# Fitting a helical minibinder to an antitoxin surface

How can a binder cover a greasy patch that has acidic side chains on one flank and basic ones on another? That is the problem posed by this site on the antitoxin component of a toxin-antitoxin system (TIGR02293 family) from Rhodothermales. A 78-residue minibinder meets it with two helices. All structures and binding outcomes here are computed predictions, and none comes from an assay.

Target sequence: MATSAQPLPEAISLPSFLPAPGDGPRETIEAIRNGLPAEALSWLKERLDLTAEELAGVVHVSRRTMSRRKKKGRLKPDESERVLRLIRLYRRAAEVLGGPEEATGWLREKNFALGGETPLQFADTEPGARRVERLLGQIEHGIPT

Starting binder: MELSLEEVKEIVRRFASLFFSFLMERRRFLEETPGEDGGEREAVIEAFREIFRIMRKIMKVLKRMIREAKERERRRRQ

Backbone model:
């Protein structure tokens, strides 16, 4: 197990209705199974400066569903997992790139190596998200191959 | 003259995009040129490794620069 001595990057403050970064996997699993409150969508939309359509495309929640669940509804478990996955990716990008503004800018910028998609769009599936996370890890840690 | 925080942030963002694109192109090369190692293929793979190391060094410097720029901005406001 490697010991980390890195200076802390500028942290992204998470609202209380999301699992805390220091929580174990049990808390995250429980949050997914119970369903995140719909406020999680609004929070994510604001932090990534997304339109409703962009958010719907990335987390695969229809605009009708978002409208119906606004403020008082809960997300389904699969929707909750996709939202948490995206939040995790956003936090990881902020660690690697030096802050939340740097992460947002990078995640939203089209990349020709992705066929004109943004890293955020590419991460709308589990394999895509894992690819982006792996590449960020390579940027930060220099894993060969 | 020192770079502003906003200037350093822009440099970091642009270089991160370049580094990401490099990693994707390296992956494409590995997928599109399958076959046994040796000769020219191995030489290109080794060149990719050298470029990767250099880009990582640059990224480390840029991350230090953004941390220092944020600290300078904080001190100026005090």
């Amino acid at each position: 197990m490697a010991t980390s001595a890195q200076p802390l990057p500028e942290a992204i403050s998470l609202p209380s209705f999301l699992p805390a970064p220091g929580d174990g996997p049990r808390e995250t699993i429980e949050a997914i199974r119970n369903g995140l409150p719909a406020e999680a969508l609004s929070w994510l939309k604001e932090r990534l400066d997304l339109t409703a359509e962009e958010l719907a495309g990335v987390v695969h929640v229809s605009r009708r569903t978002m409208s119906r669940r606004k403020k008082k509804g809960r997300l389904k478990p699969d929707e909750s997992e996709r939202v948490l996955r995206l939040i995790r990716l956003y936090r990881r990008a902020a660690e690697v790139l030096g802050g939340p503004e740097e992460a947002t800018g990078w995640l939203r910028e089209k990349n020709f190596a992705l066929g004109g998609e943004t890293p955020l769009q590419f991460a709308d599936t589990e394999p895509g998200a894992r690819r982006v996370e792996r590449l960020l890890g390579q940027i930060e840690h220099g894993i060969p191959t | 003259m020192e770079l502003s925080l906003e200037e350093v942030k822009e440099i970091v963002r642009r270089f991160a995009s370049l580094f990401f694109s490099f990693l994707m192109e390296r992956r494409r090369f590995l997928e599109e040129t399958p076959g046994e190692d040796g000769g020219e293929r191995e030489a290109v793979i080794e060149a990719f490794r050298e470029i990767f190391r250099i880009m990582r060094k640059i990224m480390k410097v840029l991350k230090r620069m953004i941390r220092e720029a944020k600290e300078r901005e904080r001190r100026r406001r005090q």

Each step makes one swap in the working design, the best binder so far, and is judged against it.

## Along helix 1

The first swap, R26N, replaces an arginine that only grazes target Q138. Predicted binding is about the same, and R26 stays. The asparagine makes no lasting contact, which suggests that little depends on this position.

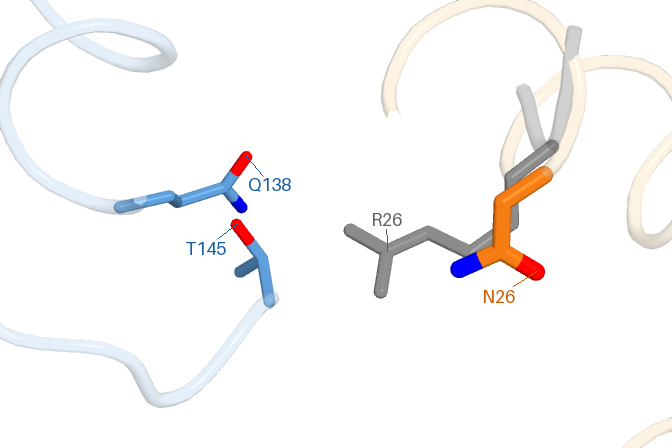
R26N near target Q138 and T145, with the old side chain gray, the new one orange and target residues blue. Each close-up shows one of several predicted models, with close polar atoms joined by dashes; the text goes by what most predictions agree on, which may be fewer bonds.

V12W puts tryptophan in place of a valine in light contact with target L97. The variant underperforms in silico. It has no reliable modelled placement, so we can only suspect that the large ring lacks room.

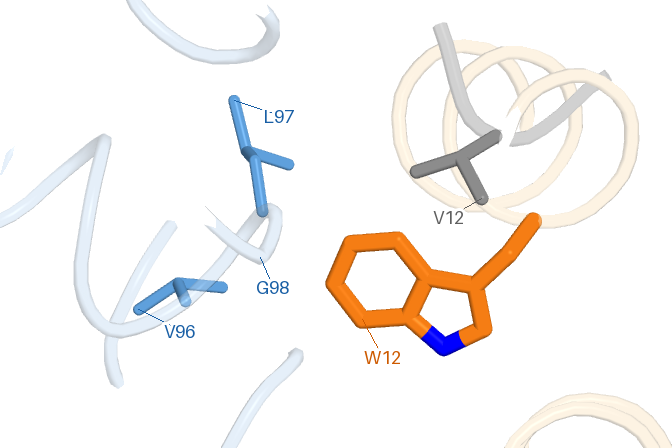
V12W beside target V96, L97 and G98.

Binder L23 rests against target L135 and I139, and L23H makes it histidine. Binding is predicted to be worse. The new contacts are uncertain, but a polar ring probably suits these hydrocarbon neighbours poorly.

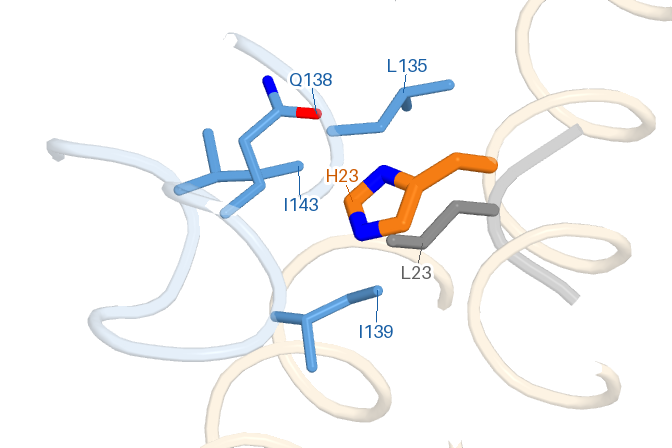
L23H with target L135, Q138, I139 and I143.

## Around the target's acidic flank

On helix 2, I66Q replaces an isoleucine that lies against target E102. This design is predicted to bind worse. No dependable arrangement emerges, though the amide may be too polar for a spot that hydrocarbon filled.

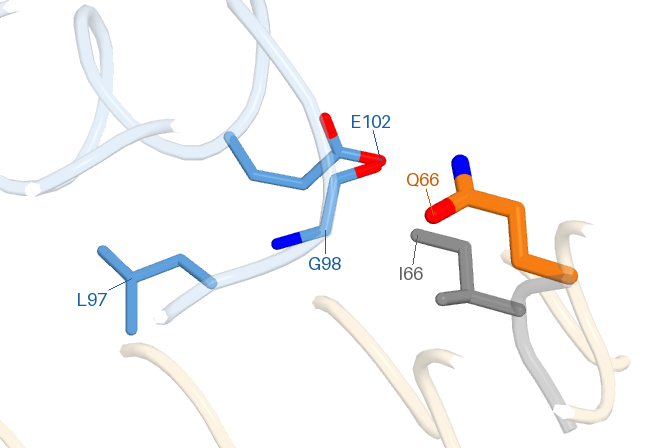
I66Q, overlaid on the working design's pose, with target L97, G98 and E102.

S17K lengthens a helix 1 serine that brushes target W106, E109 and N111. In silico, it underperforms. Where the lysine settles is unclear, but its bulk may cost more than any attraction to E109 repays.

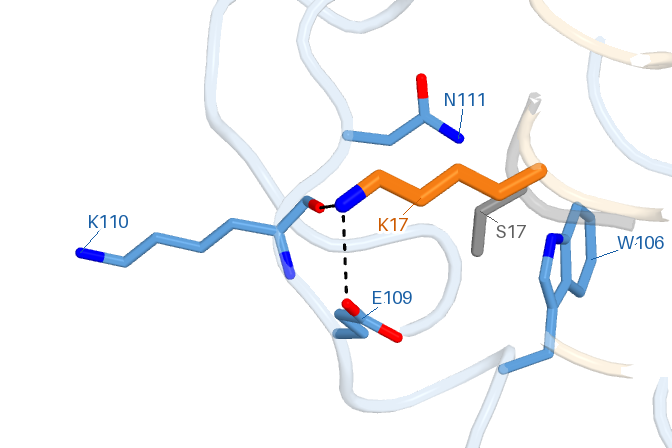
S17K among target W106, E109, K110 and N111.

I66K places a positive charge where the binder's isoleucine meets target E102. The prediction is for worse binding. The geometry is unresolved, but as with glutamine, losing nonpolar surface is a plausible cause. A nearby acid does not guarantee a useful salt bridge.

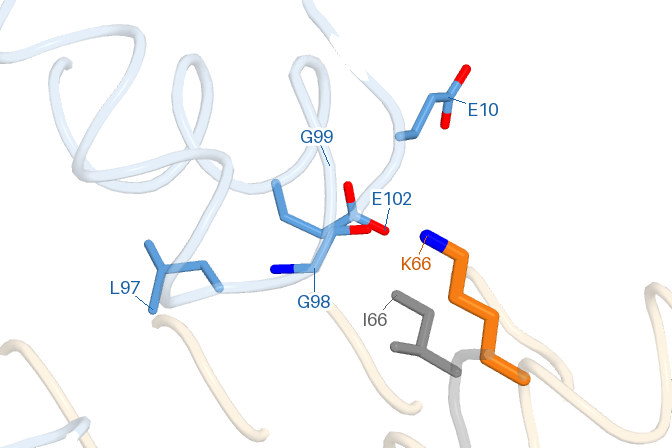
I66K, overlaid on the working design's pose, with target E10, L97, G98, G99 and E102.

## The middle of helix 2

M59A trims a methionine that reaches target L97 and I139. The alanine variant underperforms in silico. Its placement is uncertain, though a methyl group presumably cannot span the gap between those residues.

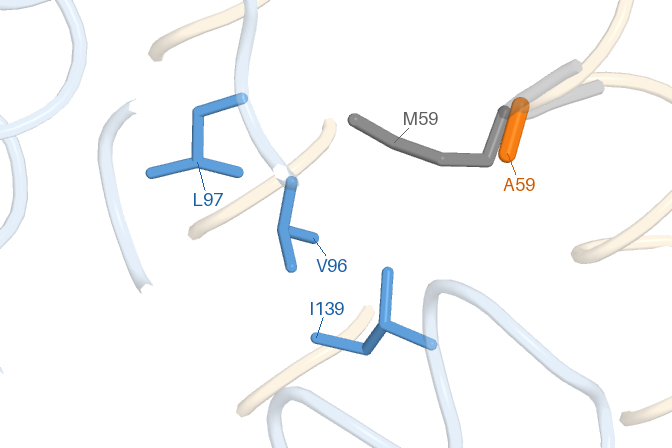
M59A, overlaid on the working design's pose, with target V96, L97 and I139.

F52V removes a ring that leans on target Q138 and G142. Predicted binding is essentially unchanged, so F52 is retained. Valine makes no persistent contact, while binder R26 gains a hydrogen bond to target Q138 and binder K63 loses its salt bridge to target E140. These changes may offset one another, or the ring may contribute little.

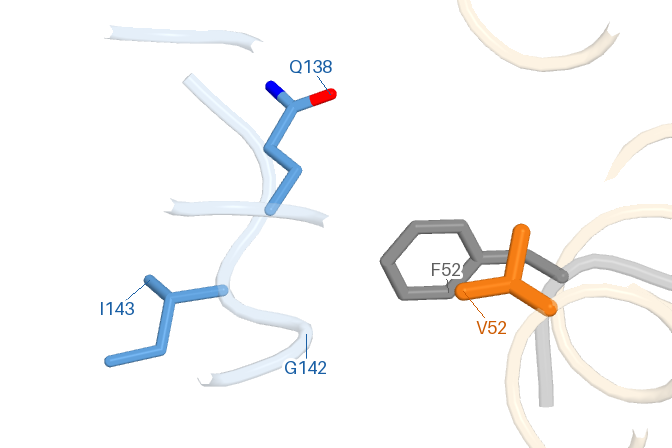
F52V near target Q138, G142 and I143.

## The charged flanks and the patch between them

K9Y replaces a helix 1 lysine that lies along target E101 and E102 and forms a salt bridge with E101. It is predicted to bind worse. The tyrosine's contacts cannot be assigned, but losing a positive charge beside these acids is the likely cost.

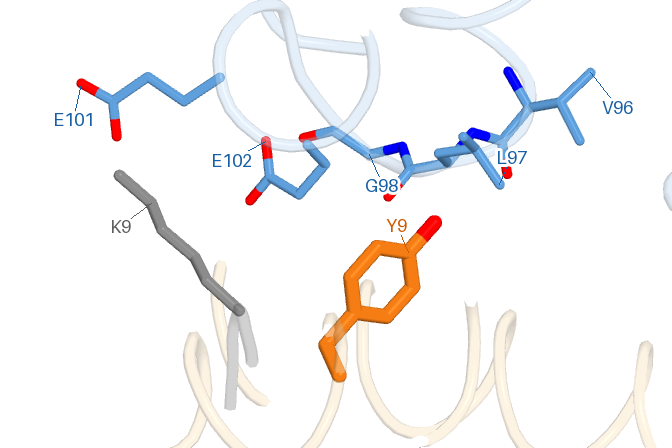
K9Y, overlaid on the working design's pose, with target V96, L97, G98, E101 and E102.

I66P exchanges the isoleucine next to target E102 for proline. This swap underperforms in silico and yields no trustworthy model of the complex. Proline is nonpolar, but it lacks the backbone NH used in helical hydrogen bonds and may distort helix 2.

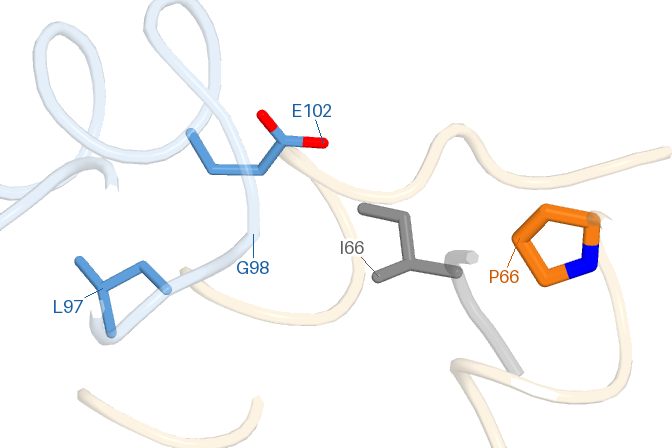
I66P, overlaid on the working design's pose, with target L97, G98 and E102.

On helix 1, binder R27 presses against target R131, bringing like charges together, and R27Y substitutes a neutral ring. Predicted binding worsens. The new contacts are unknown. Removing the repulsion is apparently not enough, perhaps because a bulky ring fits this charged edge poorly.

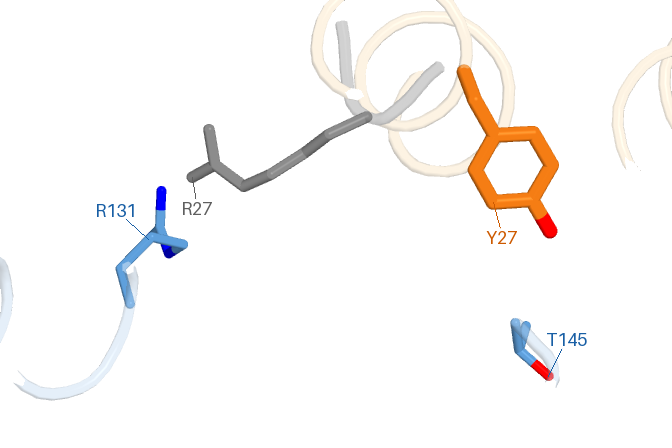
R27Y, overlaid on the working design's pose, with target R131 and T145.

F20V shrinks a helix 1 phenylalanine nestled among target W106, L114, V132 and L135. The variant is predicted to bind worse. Although its position is doubtful, valine would probably leave much of this hydrophobic pocket empty.

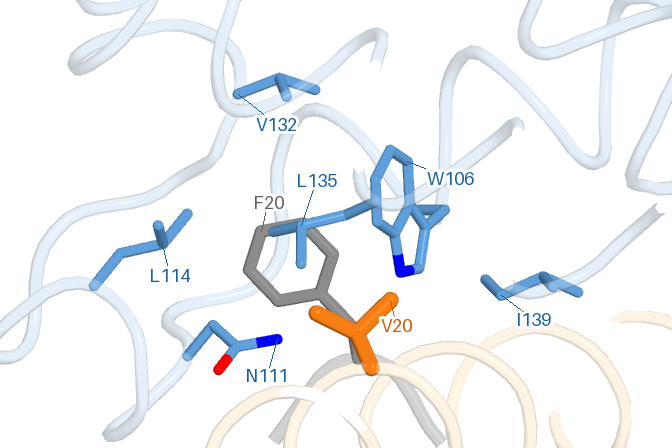
F20V with target W106, N111, L114, V132, L135 and I139.

I66L turns the isoleucine touching target E102 into its isomer, leucine. It outperforms the starting binder in silico and becomes the working design. Leucine keeps the E102 contact and also reaches target G98, although binder M59 loses touch with target L97.

Leucine branches farther from the backbone than isoleucine, which generally suits a helix and may fit this surface better. Taken with glutamine, lysine and proline, the result suggests that the position needs both nonpolar character and a helix-friendly shape.

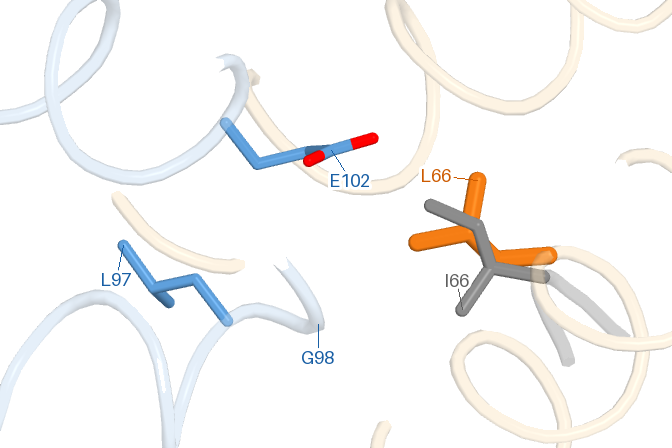
I66L beside target L97, G98 and E102.

R13Y replaces a helix 1 arginine that covers target G105 and pairs with target E109. Binding is predicted to be worse, so R13 stays. The model leaves the tyrosine's contacts open, but a neutral ring cannot supply the salt bridge, which likely explains the loss.

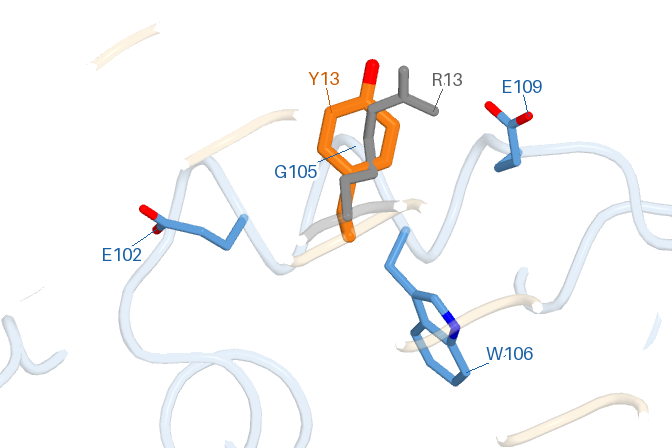
R13Y with target E102, G105, W106 and E109.

R27E reverses the charge of the binder arginine lying against target R131. This variant is predicted to bind far better, and the swap is carried forward. The glutamate forms salt bridges with target R131 and R134, and binder F52 gains contact with target I143.

The likely reason is that repulsion has become attraction. Tyrosine also removes the positive charge, but only glutamate offers the target's arginines an opposite one.

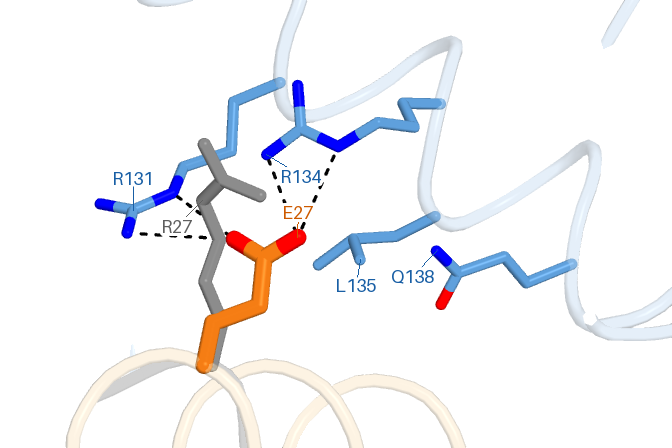
R27E with target R131, R134, L135 and Q138.

K9R exchanges one base for another where, in the working design, lysine pairs with target E101. The arginine version outperforms it in silico and is kept. Binder R9 lies against both target E101 and E102 and forms salt bridges with them, while binder E31 loses a salt bridge to target R131. Arginine preserves the charge that tyrosine lacks, and its broad guanidinium group may engage adjacent acids more readily than lysine does.

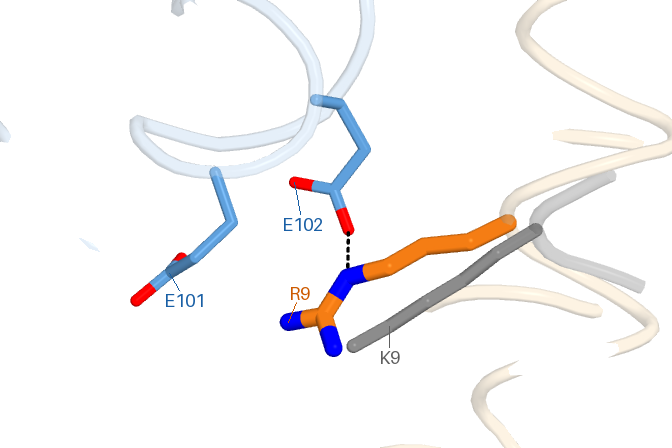
K9R beside target E101 and E102.

F19M puts a flexible chain in place of a helix 1 ring resting on target I139. Predicted binding improves, and the swap joins the working design. Methionine still touches I139, but its neighbours shift. Binder L23 trades target I139 for I143, binder F52 trades target G142 for I139, and binder R9 loses its salt bridge to target E101. Flexibility may let the nonpolar cluster settle more comfortably, though the contacts alone do not explain the gain.

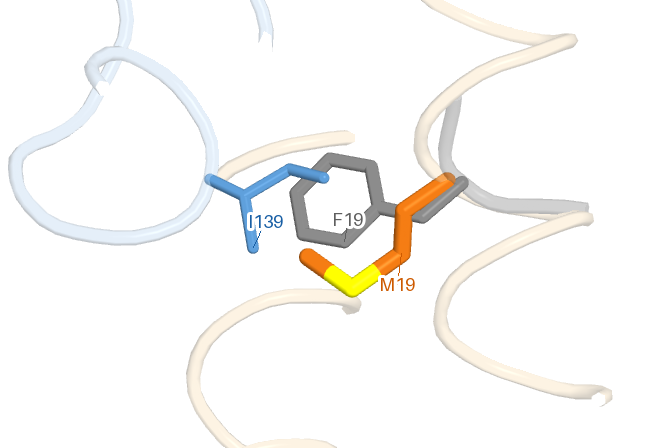
F19M next to target I139.

## The interface as a whole

The best design overall carries K9R, F19M, R27E and I66L. It is predicted to bind far better than the start, and its interface is modelled with confidence.

Its sequence: MELSLEEVREIVRRFASLMFSFLMERERFLEETPGEDGGEREAVIEAFREIFRIMRKIMKVLKRMLREAKERERRRRQ

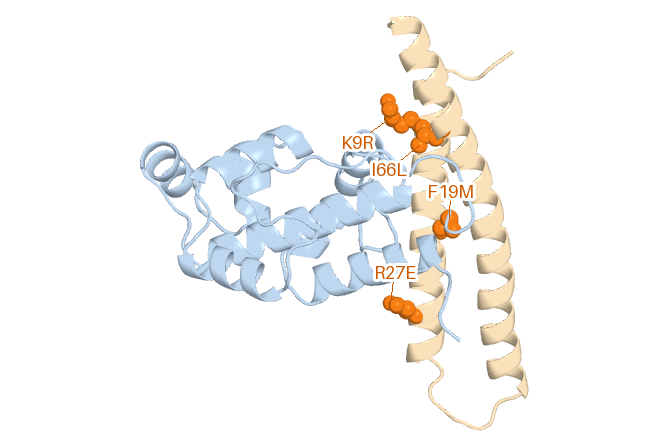
The whole complex, with the target pale blue, the binder pale orange and the side chains that differ from the start as orange spheres.

At the centre, the predictions favor substantial nonpolar side chains on the binder: F20 in the pocket lined by target W106, L114, V132 and L135, L23 against target L135, and M19 against target I139. On helix 2 they favor leucine at 66, beside target G98 and E102. They also prefer methionine to alanine at 59, although M59 shows no steady contact in the best design. Binder positions 26 and 52 appear more tolerant, on the evidence of one swap each.

On the flanks, they favor complementary charges. Binder R9 and R13 face the target's acidic E101, E102 and E109, while binder E27, the source of the largest predicted gain, faces target R131 and R134.

The predictions argue against tyrosine at those charged positions, bulky replacements at binder positions 12 and 17, and small side chains at 20 and 59. They also disfavor histidine at 23, and polar residues or proline at 66.